The problem at this site is how to cover a patch of leucine, valine and methionine side chains while also accommodating the charged residues around it. The target is a resolvase/invertase-type recombinase catalytic domain-containing protein from Alphaproteobacteria, and the binder is a 67-residue minibinder. All structures and outcomes here are model predictions, untested by experiment.

Target: MLIGYARVSRGDDQSNTAQARALADAGCKRILKEEASGGRWERPELHRMLDHLRESDTVVVWKLDRLSRSLKDVLTIMERIEATSAGFRSLTEAIDTTTSRPVPEPSGADRAGEAP

Starting binder: SKEAIRKRIKRAQIEIIRVEVEFQKVFEELNRADAEDERELSKRFMDLRSELRYLLDKLDELEEALQ

Structure prediction before any mutation:
């Protein structure tokens, strides 16, 4: 299932709406919303999502900075997603870990030389 | 020898810093609304992620060998 994760902020309705629209248009059946907390990284919705991820799931964000403005934190979250074998997509940066997966293809599994 | 291992640890730490600086620059460029070569930057982002994981794993191995 495609699970959208959105960071929303009070008073920025236009940006919140554009984020939600982009996630819905990407096919997210569920969109989890997290309130911006100033500088604190208490993200109960993110952690709840990560705790329930399954291999068949794909986490979708509008932009990497919706996860964190810290590169190290973004990388930590991506590692947690990878540890469950779930997919990750970032719409704005066009990052998609599912396009390299051998599992959706028939068992021509050695896929020799087609990696980018 | 333990001295040789310490030298390799130092070199790995220096390379990690160089990679982290470049990674941060690429991350900041990706966050710009009008970034050119976005596809190339996204590929560079993922390549740097892989390189950093390799270096950190190498550092862990070297530190284990020092004990």
């Amino acid at each position: 299932m495609l699970i959208g994760y959105a960071r929303v902020s009070r008073g920025d309705d236009q940006s919140n709406t554009a984020q939600a629209r982009a996630l819905a248009d990407a096919g997210c059946k569920r969109i989890l919303k997290e309130e911006a907390s100033g500088g604190r990284w208490e993200r109960p919705e993110l952690h709840r999502m990560l705790d329930h991820l399954r291999e068949s799931d794909t986490v979708v964000v509008w932009k990497l900075d919706r996860l964190s403005r810290s590169l190290k934190d973004v990388l930590t979250i991506m590692e947690r997603i990878e540890a469950t074998s779930a997919g990750f997509r970032s719409l704005t940066e066009a990052i998609d870990t599912t396009t390299s997966r051998p599992v959706p293809e028939p068992s021509g599994a050695d896929r020799a030389g087609e990696a980018p | 020898s333990k001295e040789a291992i310490r030298k390799r640890i130092k070199r790995a730490q220096i390379e990690i810093i160089r990679v982290e600086v470049e990674f941060q620059k690429v991350f900041e460029e990706l966050n710009r609304a009008d970034a050119e070569d976005e596809r190339e930057l996204s590929k560079r982002f993922m390549d740097l992620r892989s390189e950093l994981r390799y270096l950190l794993d190498k550092l862990d191995e070297l530190e284990e060998a020092l004990q």

At the start, F23 and F27 on the binder's first helix and F45 on its second surround target L71. Binder R49 and R53 form salt bridges with target E82, and binder S42 hydrogen-bonds to the backbone of target E93. Each step swaps binder residues in the reference, meaning the best design so far.

Step 1 combines N31W, E38Q, R49Q and R53Y, and is far inferior by the score. The model cannot place this binder reliably. Neither glutamine nor tyrosine can replace the arginines' salt bridges to target E82, a plausible cause, although the other swaps may contribute.

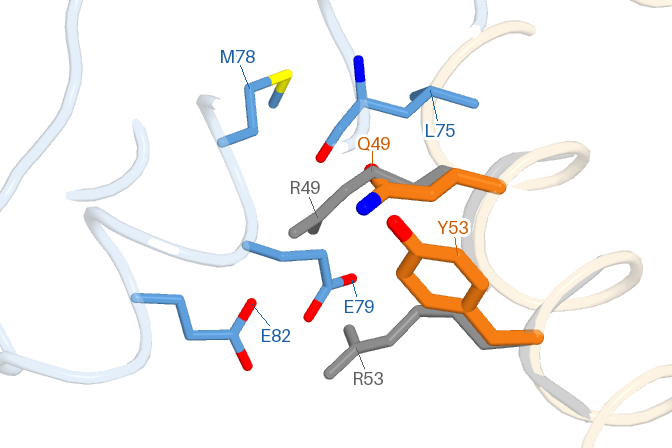
R49Q and R53Y laid onto the reference pose near target L75, M78, E79 and E82, with old side chains gray, new ones orange and target residues blue. These views use one predicted model apiece and draw its polar contacts as dashes; a bond that most other predictions lack is treated as absent in the text.

In step 2, E20D, E38P, F45I and R49E are expected to hurt badly, again leaving the pose uncertain. Binder F45 had reached target L64, L71, M78 and I95, a lot for isoleucine to cover. R49E would put an acid beside target E82, and proline could disturb the second helix.

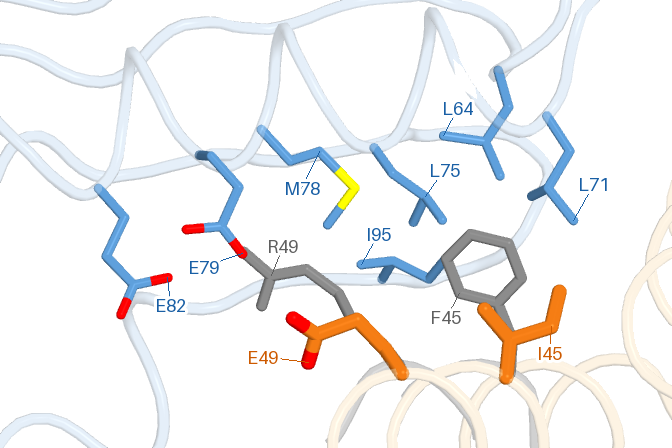
F45I and R49E laid onto the reference pose, with target L64, L71, M78, E82 and I95.

Step 3 brings F23L, L30M, Y54W and L55W, and predicted binding is stronger. The pose shifts. Binder L23 only grazes target L71 and L75, while M30 keeps the old contacts with target K63 and E93. Binder W54 lies against target P106 and A109, where tyrosine had no lasting contact, and W55 finds no steady partner. The broad indole at 54 may supply useful packing, but no swap is isolated. All four carry forward.

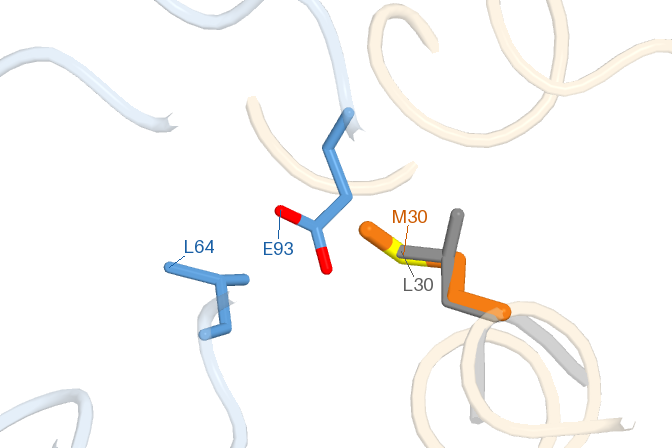
L30M beside target L64 and E93, with the old binder laid onto the new pose.

With E38L alone, step 4 is predicted to bind more tightly. On the second helix, glutamate had merely brushed target T92 and E93, whereas leucine rests against both. Removing a negative charge beside an acid while adding nonpolar contact probably explains the gain. Binder W54 also picks up target E105, and this becomes the reference.

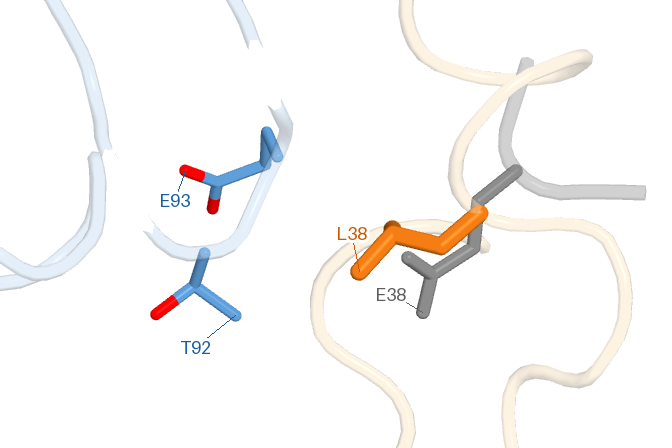
E38L next to target T92 and E93.

Step 5 tries F27M, L38H, W54I and W55L, and predicted binding is much weaker. Binder M27 holds target R69 and L71 but loses S70 and V74. Binder H38 hardly reaches its loop, and the smaller residues at 54 and 55 give up the tryptophans' contacts around target A109. Packing thins in several places at once, so the blame cannot be divided.

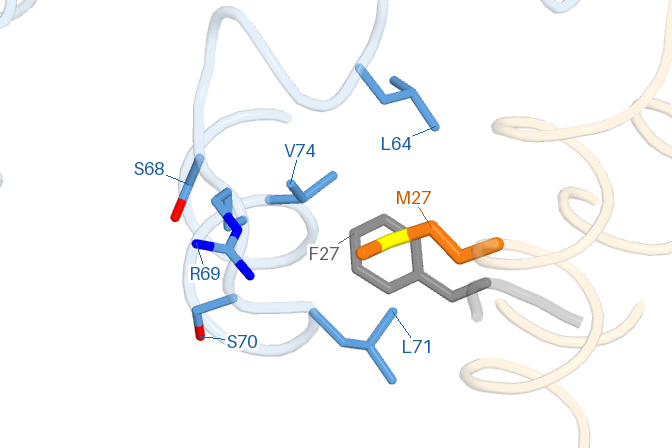
F27M among target R69, S70, L71 and V74.

K58R, in step 6, leaves the score essentially level. Lysine had no steady partner, and arginine only skims target D110, while binder R11 loses target A112. This conservative swap is not retained here.

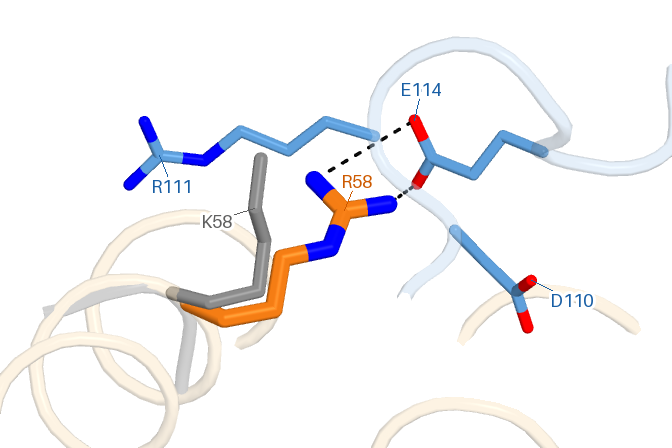
K58R near target D110, R111 and E114.

The step 7 set, R11P, F27L, L38I and F45H, is far inferior by the score. The binder adopts a different pose in which none of the four positions holds the target. Altering both phenylalanines around target L71 probably undermines the nonpolar core, and proline may also distort the first helix.

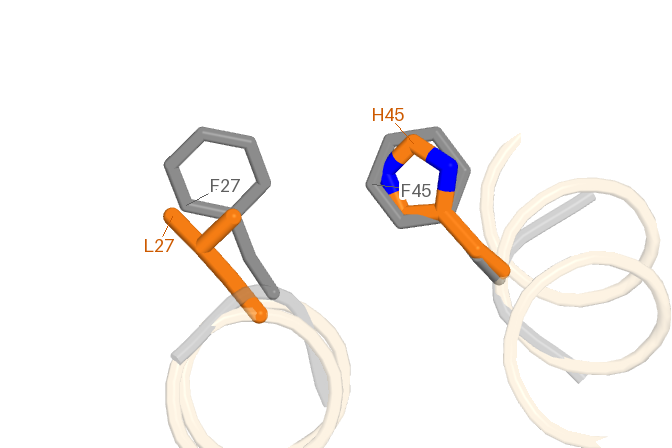
F27L and F45H, with the old binder laid onto the new pose and no target residue near enough to draw.

Step 8 makes R8F, F27Y, R39T and F45S, and is predicted to bind much more weakly, with no dependable placement. Serine is too small and polar to cover target L64 and L71 as binder F45 did. Tyrosine also adds a hydroxyl at 27, and the effects cannot be separated.

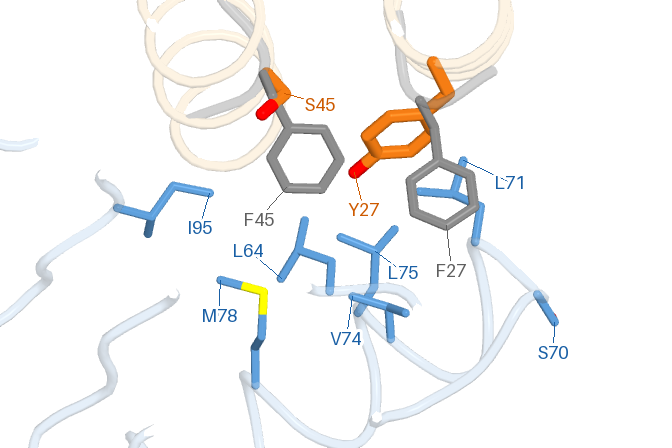
F27Y and F45S laid onto the reference pose, with target L64, L71, V74 and M78.

N31H, S50G, D57G and K58R together make step 9 superior by the score. Binder 31 loses its faint contact with target K63 and D65, position 50 still just brushes target V103, and 57 and 58 have no steady partners. Elsewhere, binder R53 gains packing against target E79. The contacts do not really explain the gain, particularly as glycine usually destabilizes helices. All four join the reference.

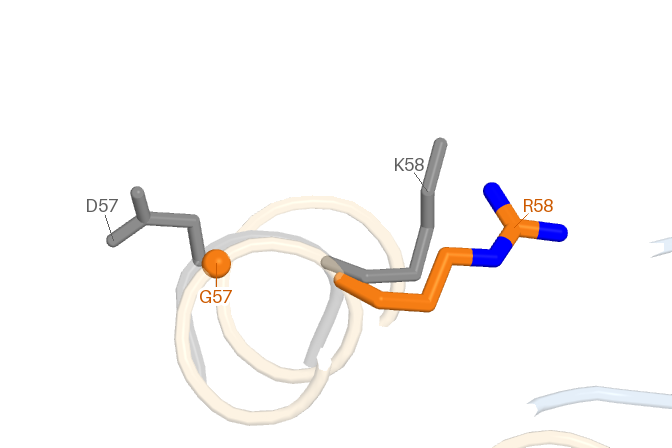
K58R and D57G, with no target residue near enough to draw.

Step 10, R8K, makes little difference to predicted binding. The lysine on the first helix keeps the charge and adds only glancing contact with target G113, E114 and A115. The reference stands.

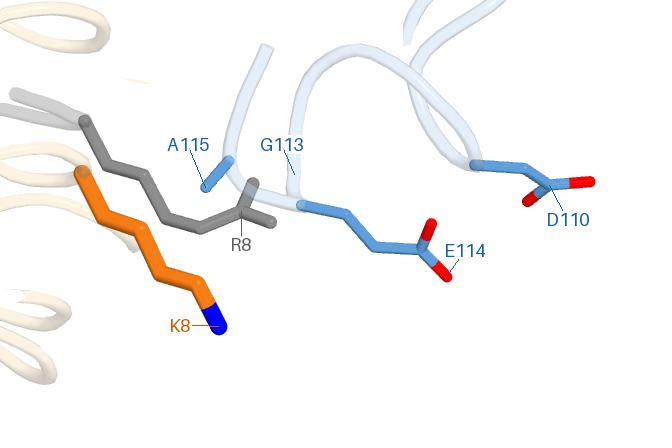
R8K near target G113, E114 and A115.

For W55Y in step 11, the score is also about unchanged. Tyrosine sits more closely against target P106 than tryptophan did, yet either ring seems adequate at this edge. Binder W55 stays.

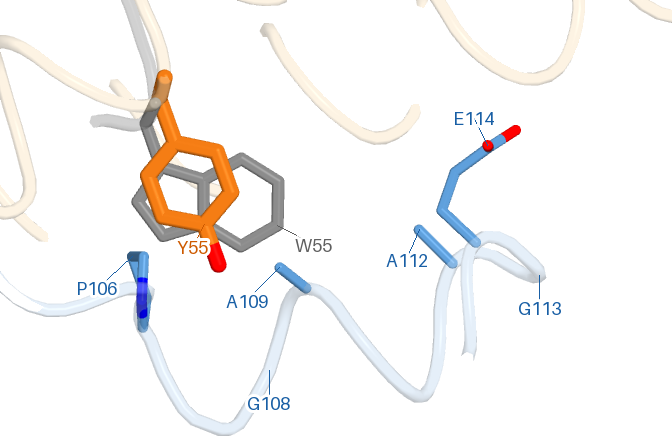
W55Y alongside target P106 and A109.

Step 12 tests E15N, which is expected neither to help nor to hurt. Neither side chain makes lasting contact from this part of the first helix, so the lost charge probably matters little. Binder E15 remains.

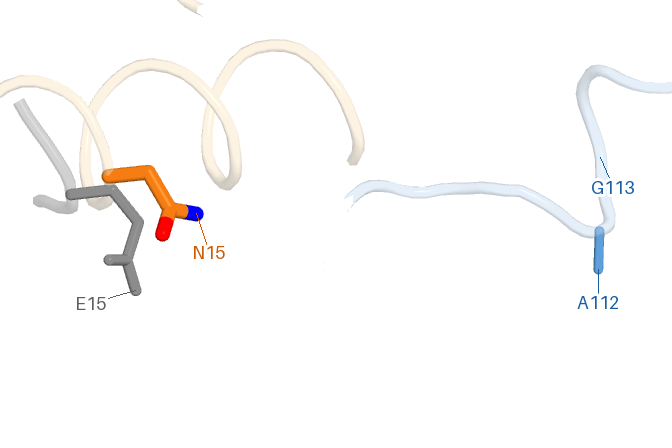
E15N with target A112 and G113.

In step 13, L23E, S42M, F45I and E51K make predicted binding far weaker, and the pose becomes unreliable. Binder 23 would now bring a charge against target L71 and L75. Methionine lacks the serine hydroxyl that can bond to the backbone of target E93, and the ring at binder 45 is gone. Any of these could be costly, as could altering binder 51 beside target P106.

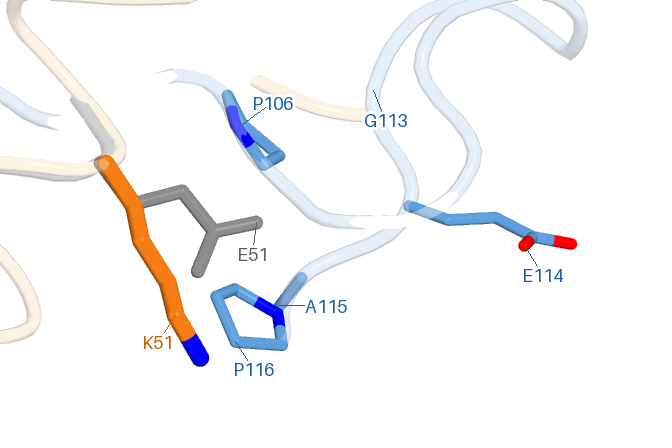
E51K laid onto the reference pose, near target P106 and E114.

Step 14 is F27Q by itself, and it is far inferior by the score. The model no longer settles on a placement. Phenylalanine had spanned target R69, S70, L71 and V74, and a flexible polar amide presumably cannot replace that flat nonpolar face. Here the loss belongs to one position.

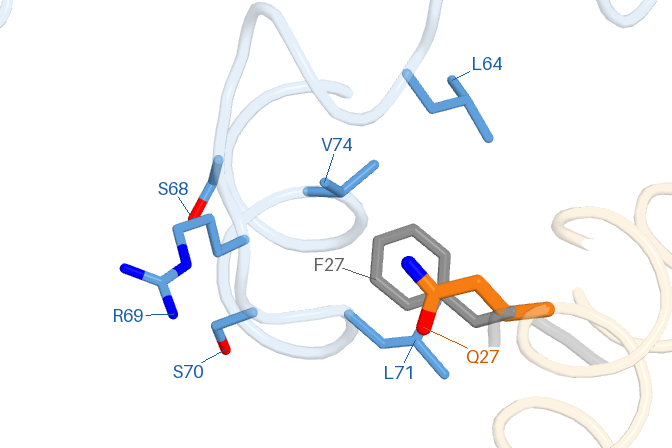
F27Q facing target R69, S70, L71 and V74.

E15Q, R18H, F27Y and R53W, in step 15, are expected to hurt greatly. Binder Y27 gains target L64 and a hydrogen bond to the backbone of target S68, but loses S70 and V74. Binder W53 still touches target E79 but cannot form the salt bridges to E79 and E82, and binder R49 loses its own to E79. Positions 15 and 18 stay out of contact. The new hydrogen bond is evidently not enough to offset the rest.

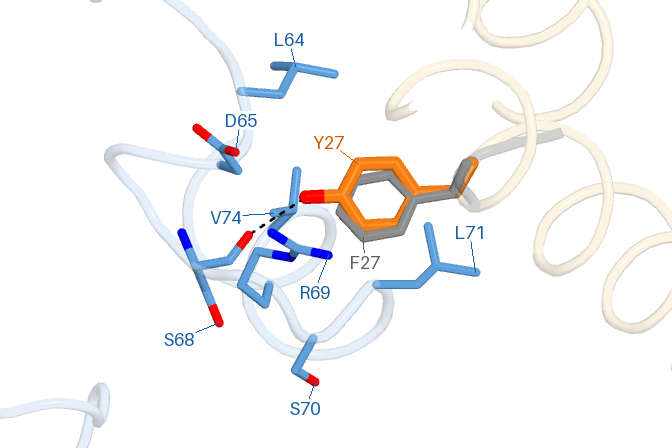
F27Y among target L64, S68, R69, L71 and V74.

Step 16, with E3A, E15S, L23M and R53M, is predicted to bind more weakly. Binder 3 and 15 remain off the interface, and M23 covers target L71 and L75 as leucine did. Binder M53 loses both salt bridges, and R49 again loses its bridge to target E79, making the missing charge the likeliest cause.

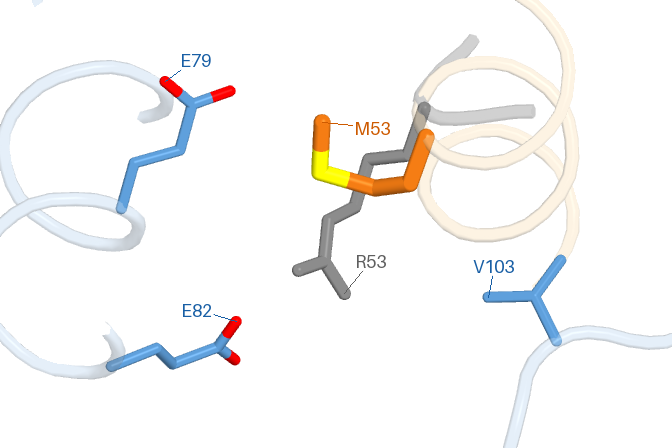
R53M near target E79, E82 and V103.

Step 17 combines R8H, F27I, E51K and R53K, and predicted binding is much weaker. Binder K53 preserves both salt bridges, K51 still meets target P106, and position 8 has no steady contact. Binder I27, however, touches only target L64. The pose shifts, giving binder M30 and H31 new contacts while binder L38 loses target T92 and binder S42 loses target E93. The missing ring is the leading suspect.

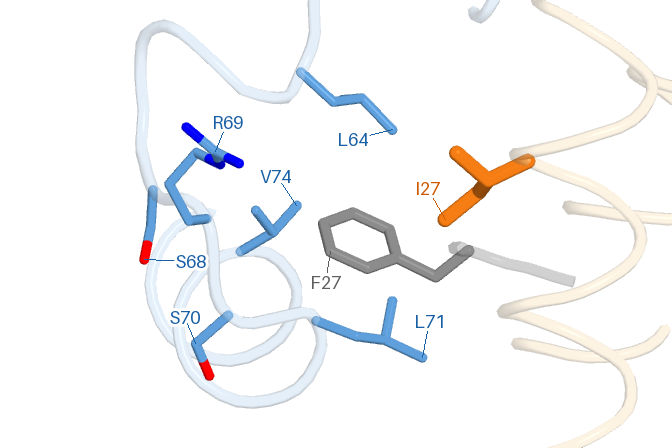
F27I with target L64, R69, S70, L71 and V74.

The best design overall is the step 9 reference, which carries F23L, L30M, N31H, E38L, S50G, Y54W, L55W, D57G and K58R. It is far superior to the start by the score, and its interface is predicted with confidence.

Final binder: SKEAIRKRIKRAQIEIIRVEVELQKVFEEMHRADAEDLRELSKRFMDLRGELRWWLGRLDELEEALQ

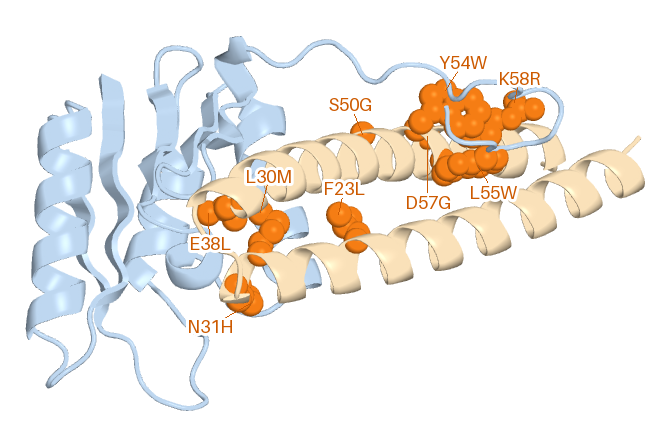
The final complex, with the target pale blue, the binder pale orange and side chains that differ from the start as orange spheres.

The predictions favor a nonpolar core around target L71, with phenylalanine at binder 27 and 45, leucine at 23 and methionine at 46 against target M78 and I95. The case for F27 is firmest, since F45 was only changed alongside other residues. At the target's T92 and E93 loop, they favor leucine over glutamate at binder 38, with M30 nearby and S42 supplying a backbone hydrogen bond. Target E79 and E82 appear to want positive partners, here binder R49 and R53, while a large aromatic at binder 54 suits target E105, P106 and A109. The predictions argue against smaller or more polar residues in the core, and against losing the positive charges facing those two glutamates.